The target is a bacterial DUF4303 domain-containing protein.

Target sequence: MDTNFNAALYQEEMLSLVNTAIKKLKAEHPDYTVFTISLTTDFASGVSAVHFDSRASSERYLKNEAEQYQKYLQAGNLSMAEMYAPTGEIRITNPADFELPFYAEIQNESFSLNFEEEQEDEDSELEDEASCVYWEEATPILKQVAAVAYRTAKSELNVDTEAFEVSYNGPEDWYYPLEK

Starting binder sequence: MFDFAMMFFLLMKLDKLMSFANGDNEELKENLEELLEDIKEEAEEVIEEIEEELEEIEDEEEYEKLEKRYERAREKLLKELEEAEEKIDSFGQ

Folding the sequences together gives this model.
């Protein structure tokens, strides 16, 4: 067990996951119009997933936040209002709030979460450094897979004609939009 | 059914919660404490479910592989929950 991250296998796993997610959505929800796709990897649990959201779901969420914002603002509770403050964004970005979170998922085999010399994790700084190394390898691959997901979804699914977006996570944020 | 994805889901919710942990408002602090407690309860349920499923695995090699993955995921989740609690406790200091 000399390497902790297999870049070629990770790419294969993530491309397969994207294809599985798109085929599943097409079969189970043929009329679904995709507003946002998010691709995520968590190195702690060894899970990668694809999440889908619709414009209607995203706008409903933002409308509810705006209503809470006005409620607290009118009550003079500025700190609570700030929890719901509008960002000016047209979509929600945290996949946990999506309509179809974890729509397809895998347990990755491309990386190891254990160091052979550890029985219990008493040194969390070493773990954090290993995760940073994994992200250096994974981020460019995940960005490439996101580009494939964008093109494949446009070809095979109903997507939002004005603002369809694919995003991916990274070490510091759950949301990095694929650039045009 | 192994619910490692639910542990990942809870990390996403926790990260969103911690994005609000700024300022010195006592009512905001109380709301964050309630939301954190909800996440802790969900975490306890997921941990219990996974541990029950692990006990039913007959294949020793499969058990050892999944137990190690579970221990890593649980440790991360519990560490993040502890850090969140400490940050909220120091809120307004």
């Amino acid at each position: 067990m000399d390497t902790n991250f297999n870049a070629a296998l990770y790419q294969e796993e993530m491309l397969s996951l994207v294809n599985t997610a798109i085929k599943k959505l097409k079969a189970e929800h043929p009329d679904y119009t995709v507003f946002t796709i998010s691709l995520t990897t968590d190195f702690a649990s060894g899970v990668s997933a694809v999440h889908f959201d619709s414009r209607a779901s995203s706008e409903r969420y933002l409308k509810n936040e705006a209503e809470q914002y006005q409620k607290y603002l009118q009550a003079g509770n500025l700190s609570m209002a700030e929890m719901y403050a509008p960002t000016g964004e047209i979509r929600i970005t945290n996949p946990a709030d999506f309509e179809l979170p974890f729509y397809a998922e895998i347990q990755n085999e491309s990386f190891s979460l254990n160091f052979e010399e550890e029985q219990e994790d008493e040194d969390s700084e070493l773990e954090d450094e290993a995760s940073c190394v994994y992200w250096e390898e994974a981020t460019p691959i995940l960005k490439q897979v996101a580009a494939v997901a964008y093109r494949t979804a446009k070809s095979e699914l109903n997507v939002d004609t004005e603002a369809f977006e694919v995003s991916y996570n990274g070490p510091e944020d759950w949301y990095y939009p694929l650039e045009k | 059914m192994f619910d490692f994805a639910m542990m990942f889901f809870l990390l996403m919710k926790l990260d969103k919660l911690m994005s609000f942990a700024n300022g010195d408002n006592e009512e905001l602090k109380e709301n964050l404490e309630e939301l954190l407690e909800d996440i802790k309860e969900e975490a306890e349920e997921v941990i219990e479910e996974i541990e029950e499923e692990l006990e039913e695995i007959e294949d020793e090699e499969e058990y050892e592989k999944l137990e190690k993955r579970y221990e890593r995921a649980r440790e991360k989740l519990l560490k993040e929950l502890e850090e969140a609690e400490e940050k909220i406790d120091s809120f307004g200091q």

All structures and binding effects here are model predictions, and experiments might show something different.

## Candidate 1

Q: Say whether Asp15Asn with Asn25Val raises predicted binding over the parent, the best binder so far.

A: It doesn't; it lowers it sharply. In the parent, Asp15 in helix 1 hydrogen-bonds to target Trp174, and loop residue Asn25 to target Ser79. Valine's side chain cannot form such a bond, but the candidate has no reliable modelled placement, so the cause is unclear.

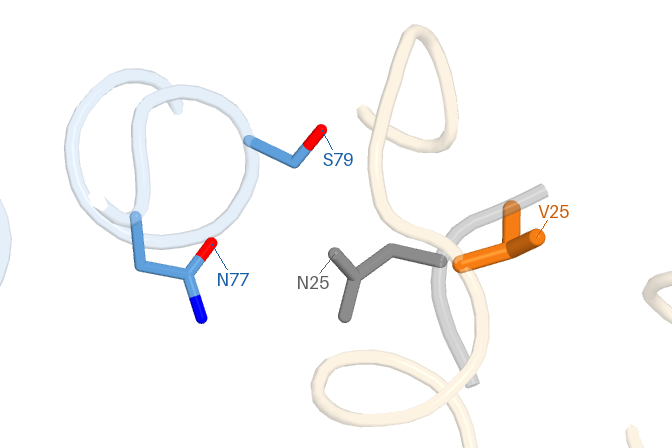
Asn25Val near target Asn77 and Ser79, with the old side chain gray, the new one orange and target residues blue. In every panel, a dashed line is a polar contact in that particular model; a bond that most other predictions lack is treated as absent in the text.

## Candidate 2

Q: What is the expected effect of Lys16Ala with Glu75Asn?

A: They are expected to diminish binding. Alanine gives up Lys16's hydrogen bond to target Tyr61 and salt bridge with target Asp97. In helix 3, Asn75 removes a negative charge near target Glu120 but finds no lasting partner. Either substitution could be responsible.

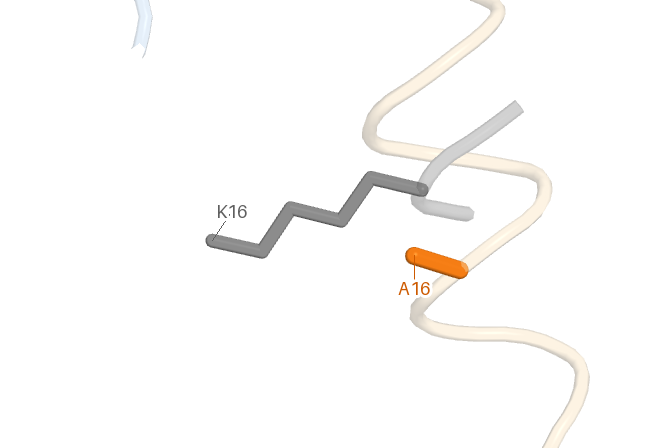
Lys16Ala, with the old binder laid onto the new pose and no target residue close enough to draw.

## Candidate 3

Q: Is the Asp15Ile, Leu28Ser variant expected to keep, gain or lose binding?

A: It is likely to lose binding. Ile15 still rests against target Trp174 but cannot hydrogen-bond to it. In helix 2, Leu28 lies against target Ser79 and Met83, whereas the small serine only grazes Ser79. Binder Leu32 picks up Met83, apparently without making up the difference.

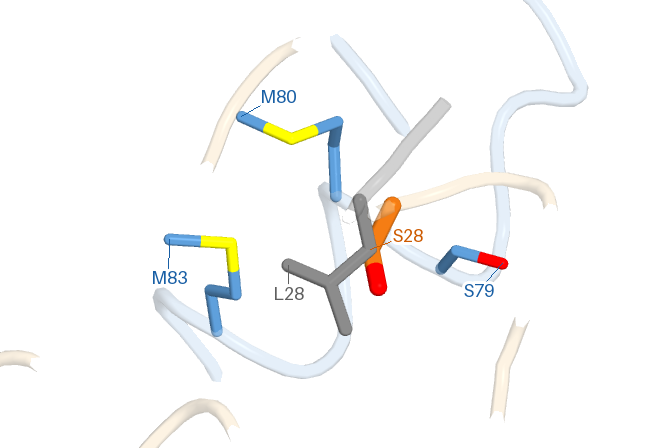
Leu28Ser beside target Ser79, Met80 and Met83.

## Candidate 4

Q: Does Lys16Ala with Arg72Leu bring stronger predicted binding?

A: No; it roughly matches the parent, which stays. Lys16's polar contacts disappear again. Leu72 keeps contact with target Leu113 and adds Glu116, but loses arginine's bonds to the Leu113 backbone and Glu127. Binder Lys68 gains a hydrogen bond to target Asn114. Either the lost bonds matter little or the new contacts offset them.

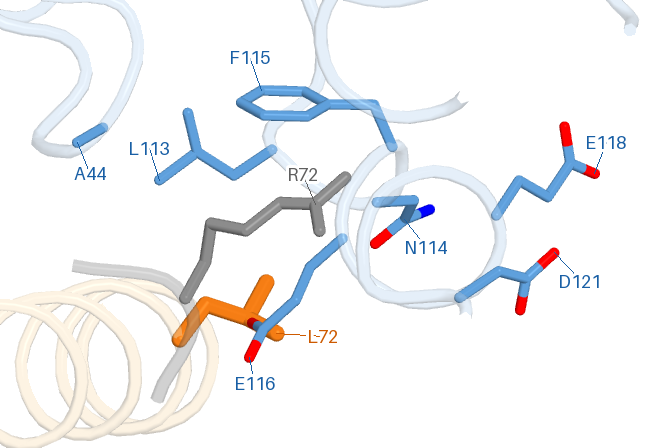
Arg72Leu near target Ala44, Leu113 and Glu116.

## Candidate 5

Q: Say whether Leu28Pro with Arg72Phe raises predicted binding.

A: It doesn't; it lowers it. Phe72 trades arginine's polar bonds for packing against target Leu113, Phe115 and Glu127. Pro28 keeps leucine's partners and adds target Met80, yet nearby binder Asn25 and Glu27 lose their hydrogen bonds to the target. Proline may distort the start of helix 2, though its effect is not isolated.

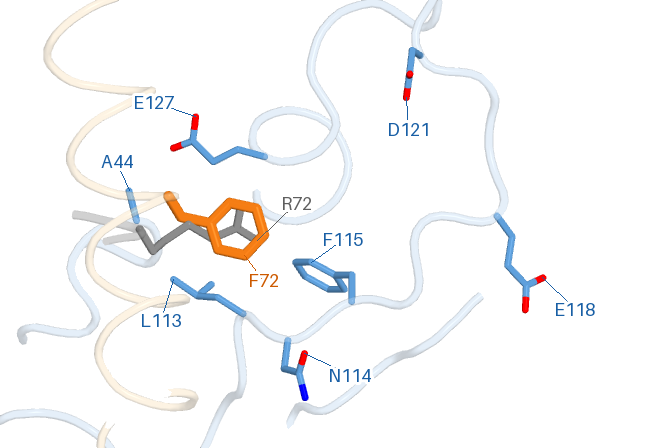
Arg72Phe near target Leu113, Phe115 and Glu127.

## Candidate 6

Q: What effect is Asn25Lys expected to have?

A: It is expected to weaken binding. Asparagine nestles against target Ser79 and hydrogen-bonds to it, while the longer, charged lysine holds no steady contact. This lone substitution suggests that a compact polar side chain suits the loop better.

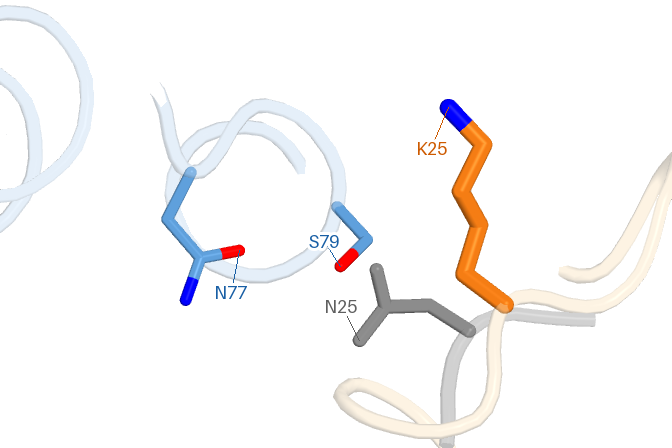
Asn25Lys near target Asn77 and Ser79.

## Candidate 7

Q: Is the Glu27Lys, Leu35Phe variant expected to keep, gain or lose binding?

A: A loss is likely. Glu27 hydrogen-bonds to target Asn77 and leans on Met80, and Leu35 brushes target Met83. Neither replacement in helix 2 engages the target consistently, and binder Asn25 loses its bond to Ser79, so this patch probably loosens.

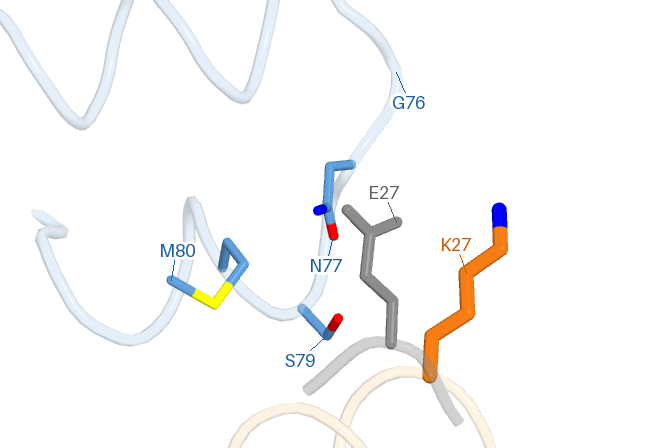
Glu27Lys near target Asn77, Ser79 and Met80.

## Candidate 8

Q: Does Asp15Leu with Glu75Tyr give stronger predicted binding than the parent?

A: No, it weakens. Tyr75 replaces an unfavorable charge and lies against target Glu117 and Asp121, but Leu15 loses hold of target Trp174. Binder Phe8 also slips off target Asp42. The losses in helix 1 may outweigh what tyrosine adds.

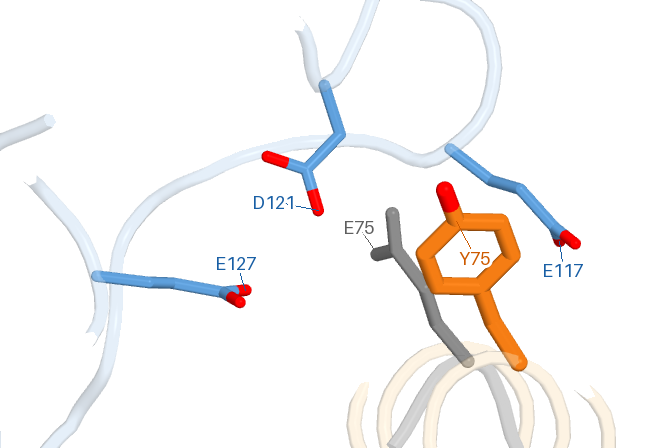
Glu75Tyr near target Glu117, Asp121 and Glu127.

## Candidate 9

Q: Say whether Phe8Trp raises predicted binding.

A: It doesn't; it lowers it. From helix 1, Phe8 fits among target strand residues Thr40, Thr41, Asp42 and Val47 and the rings of Phe102 and Trp174. Tryptophan loses Val47 and Trp174, and binder Glu27 loses its bond to target Asn77. The larger ring probably fits this pocket poorly.

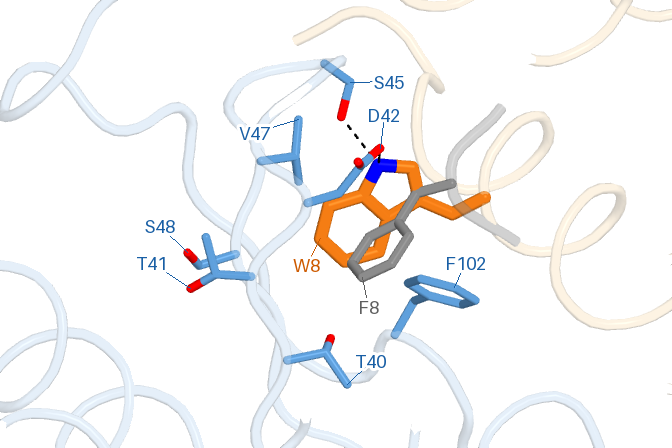
Phe8Trp among target Thr40, Thr41, Asp42, Val47 and Phe102.

## Candidate 10

Q: What is the expected effect of Leu11Asn?

A: Essentially none, and the parent stays. Both side chains only skim target Asp42 and Trp174, which may explain the tolerance. Binder Asn25 and Arg72 lose hydrogen bonds to the target, suggesting that these bonds are not indispensable.

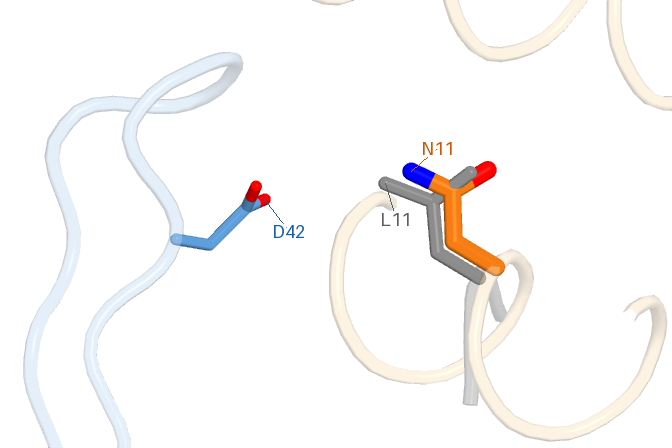
Leu11Asn beside target Asp42.

## Candidate 11

Q: Is the Met12Trp, Lys68Val variant expected to keep, gain or lose binding?

A: It is likely to lose a great deal. Flexible Met12 sits among target Thr40, Pro95, Ala96, Phe102 and Trp174, its backbone hydrogen-bonded to Asn94. Lys68 has no steady partner. Crowding by the rigid tryptophan is therefore plausible, but the substitutions come together and the modelled arrangement is too uncertain to confirm it.

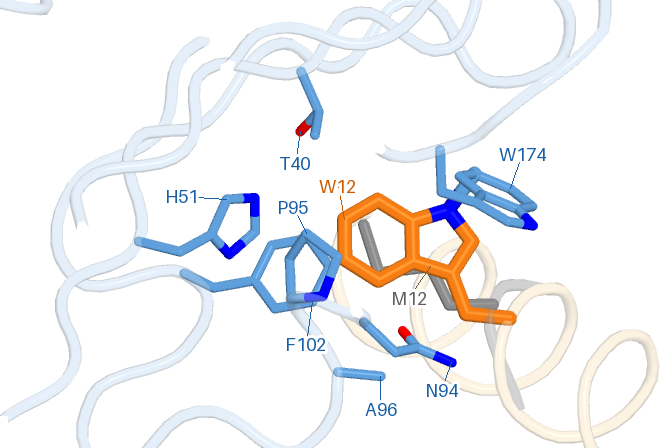
Met12Trp near target Thr40, Asn94, Pro95, Ala96, Phe102 and Trp174.

## Candidate 12

Q: Does Leu66Gln bring stronger predicted binding?

A: Yes, and this candidate becomes the parent. Leu66 in helix 3 hardly reaches target Gln107, whereas glutamine's amide hydrogen-bonds to it. Binder Arg69 also gains contact with Gln107 and a salt bridge with target Glu109, and binder Lys76 pairs with target Asp42. A polar partner for Gln107 seems to seat the helix better.

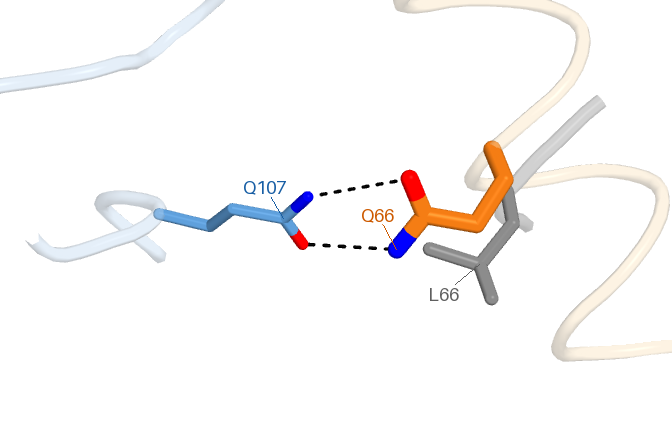
Leu66Gln beside target Gln107.

## Candidate 13

Q: Say whether Asn31Phe with Glu75Lys raises predicted binding.

A: It does, and both are carried forward. Asn31 touches target Met80, while phenylalanine covers both Met80 and Met83, a good hydrophobic match. Lys75 has no steady partner but removes a like charge near target Glu127. The binder also shifts, with its Met6 reaching target Pro101 and its Phe8 leaving target Thr40, Thr41 and Asp42. Neither substitution can take sole credit.

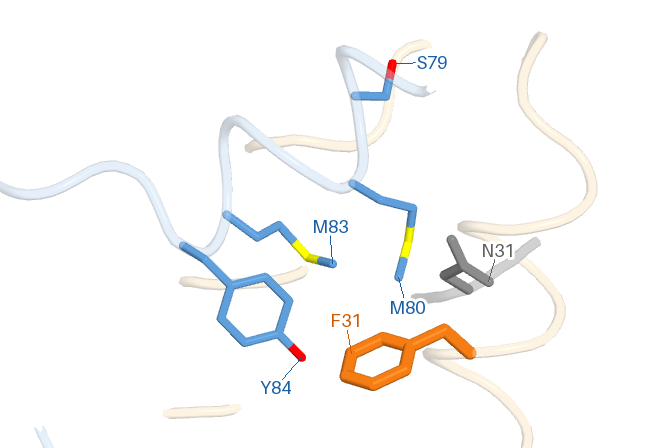
Asn31Phe near target Met80, Met83 and Tyr84.

## Candidate 14

Q: What effect are Lys13Arg and Arg72Lys expected to have together?

A: They are expected to diminish binding. In this parent, Lys13 in helix 1 contacts target Tyr61, Asp97 and Trp174, and arginine drops the hydrogen bond to Tyr61. Lys72 still touches target Leu113 but no longer bonds to its backbone. Binder Arg69 also loses its salt bridge with target Glu109. Preserving charge does not guarantee the same bonding geometry.

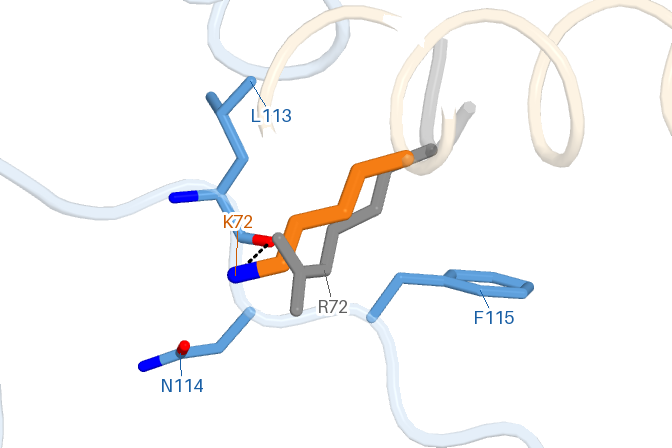
Arg72Lys near target Leu113, Asn114 and Phe115.

## Candidate 15

Q: Is the Phe2Ser, Asp15Ser variant expected to keep, gain or lose binding?

A: It is likely to gain binding, and both substitutions are kept. Near the binder's N-terminus, Phe2 lies across target Val47, Glu105, Ile106 and Gln107; serine instead hydrogen-bonds to Glu105 through backbone and side chain. Asp15 has no stable contact in this parent, and Ser15 restores the hydrogen bond to target Trp174. The binder shifts again, returning its Phe8 to target Thr40 and Thr41. The serines' separate contributions are unknown.

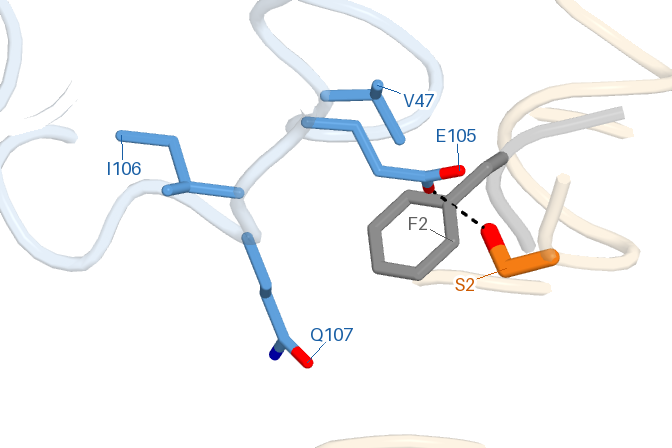
Phe2Ser near target Val47, Glu105, Ile106 and Gln107.

## What the target wants

Candidate 15 is the best overall, with a confidently modelled interface and much stronger predicted binding than the start. It carries Phe2Ser, Asp15Ser, Asn31Phe, Leu66Gln and Glu75Lys.

Final binder sequence: MSDFAMMFFLLMKLSKLMSFANGDNEELKEFLEELLEDIKEEAEEVIEEIEEELEEIEDEEEYEKQEKRYERARKKLLKELEEAEEKIDSFGQ

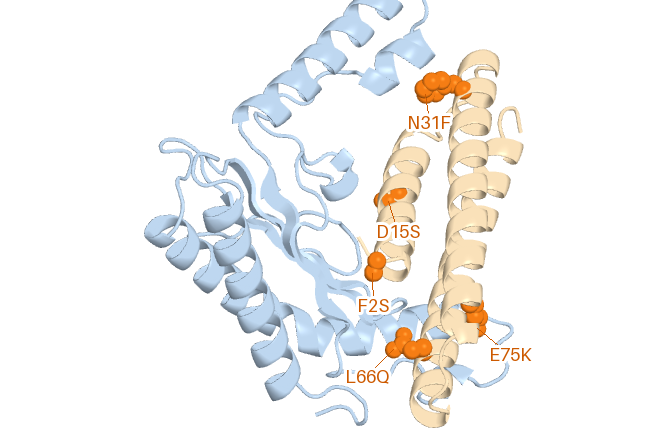
The final complex, with the target pale blue, the binder pale orange and side chains that differ from the start as orange spheres.

The predictions favor a hydrophobic core on binder helix 1, with Phe8, Phe9 and Met12 against target Phe102 and its surroundings. Small hydrogen-bonding side chains suit binder positions 2 and 15, facing target Glu105 and Trp174. Along helix 2, they favor binder Leu28 and Phe31 on the target's Met80 and Met83 patch, flanked by polar Asn25 and Glu27.

Binder helix 3 does best with polar and positive side chains. In the final model, its Gln66 and Arg69 bond to target Gln107, and its Lys65, Lys75 and Lys76 pair with target Glu109, Glu127 and Asp42, respectively.

The clearest things to avoid in the binder are tryptophan at 8 and lysine at 25. Tryptophan at 12, aliphatic residues at 15, lysine at 27 and serine or proline at 28 also look unfavorable, though each appears only alongside another substitution.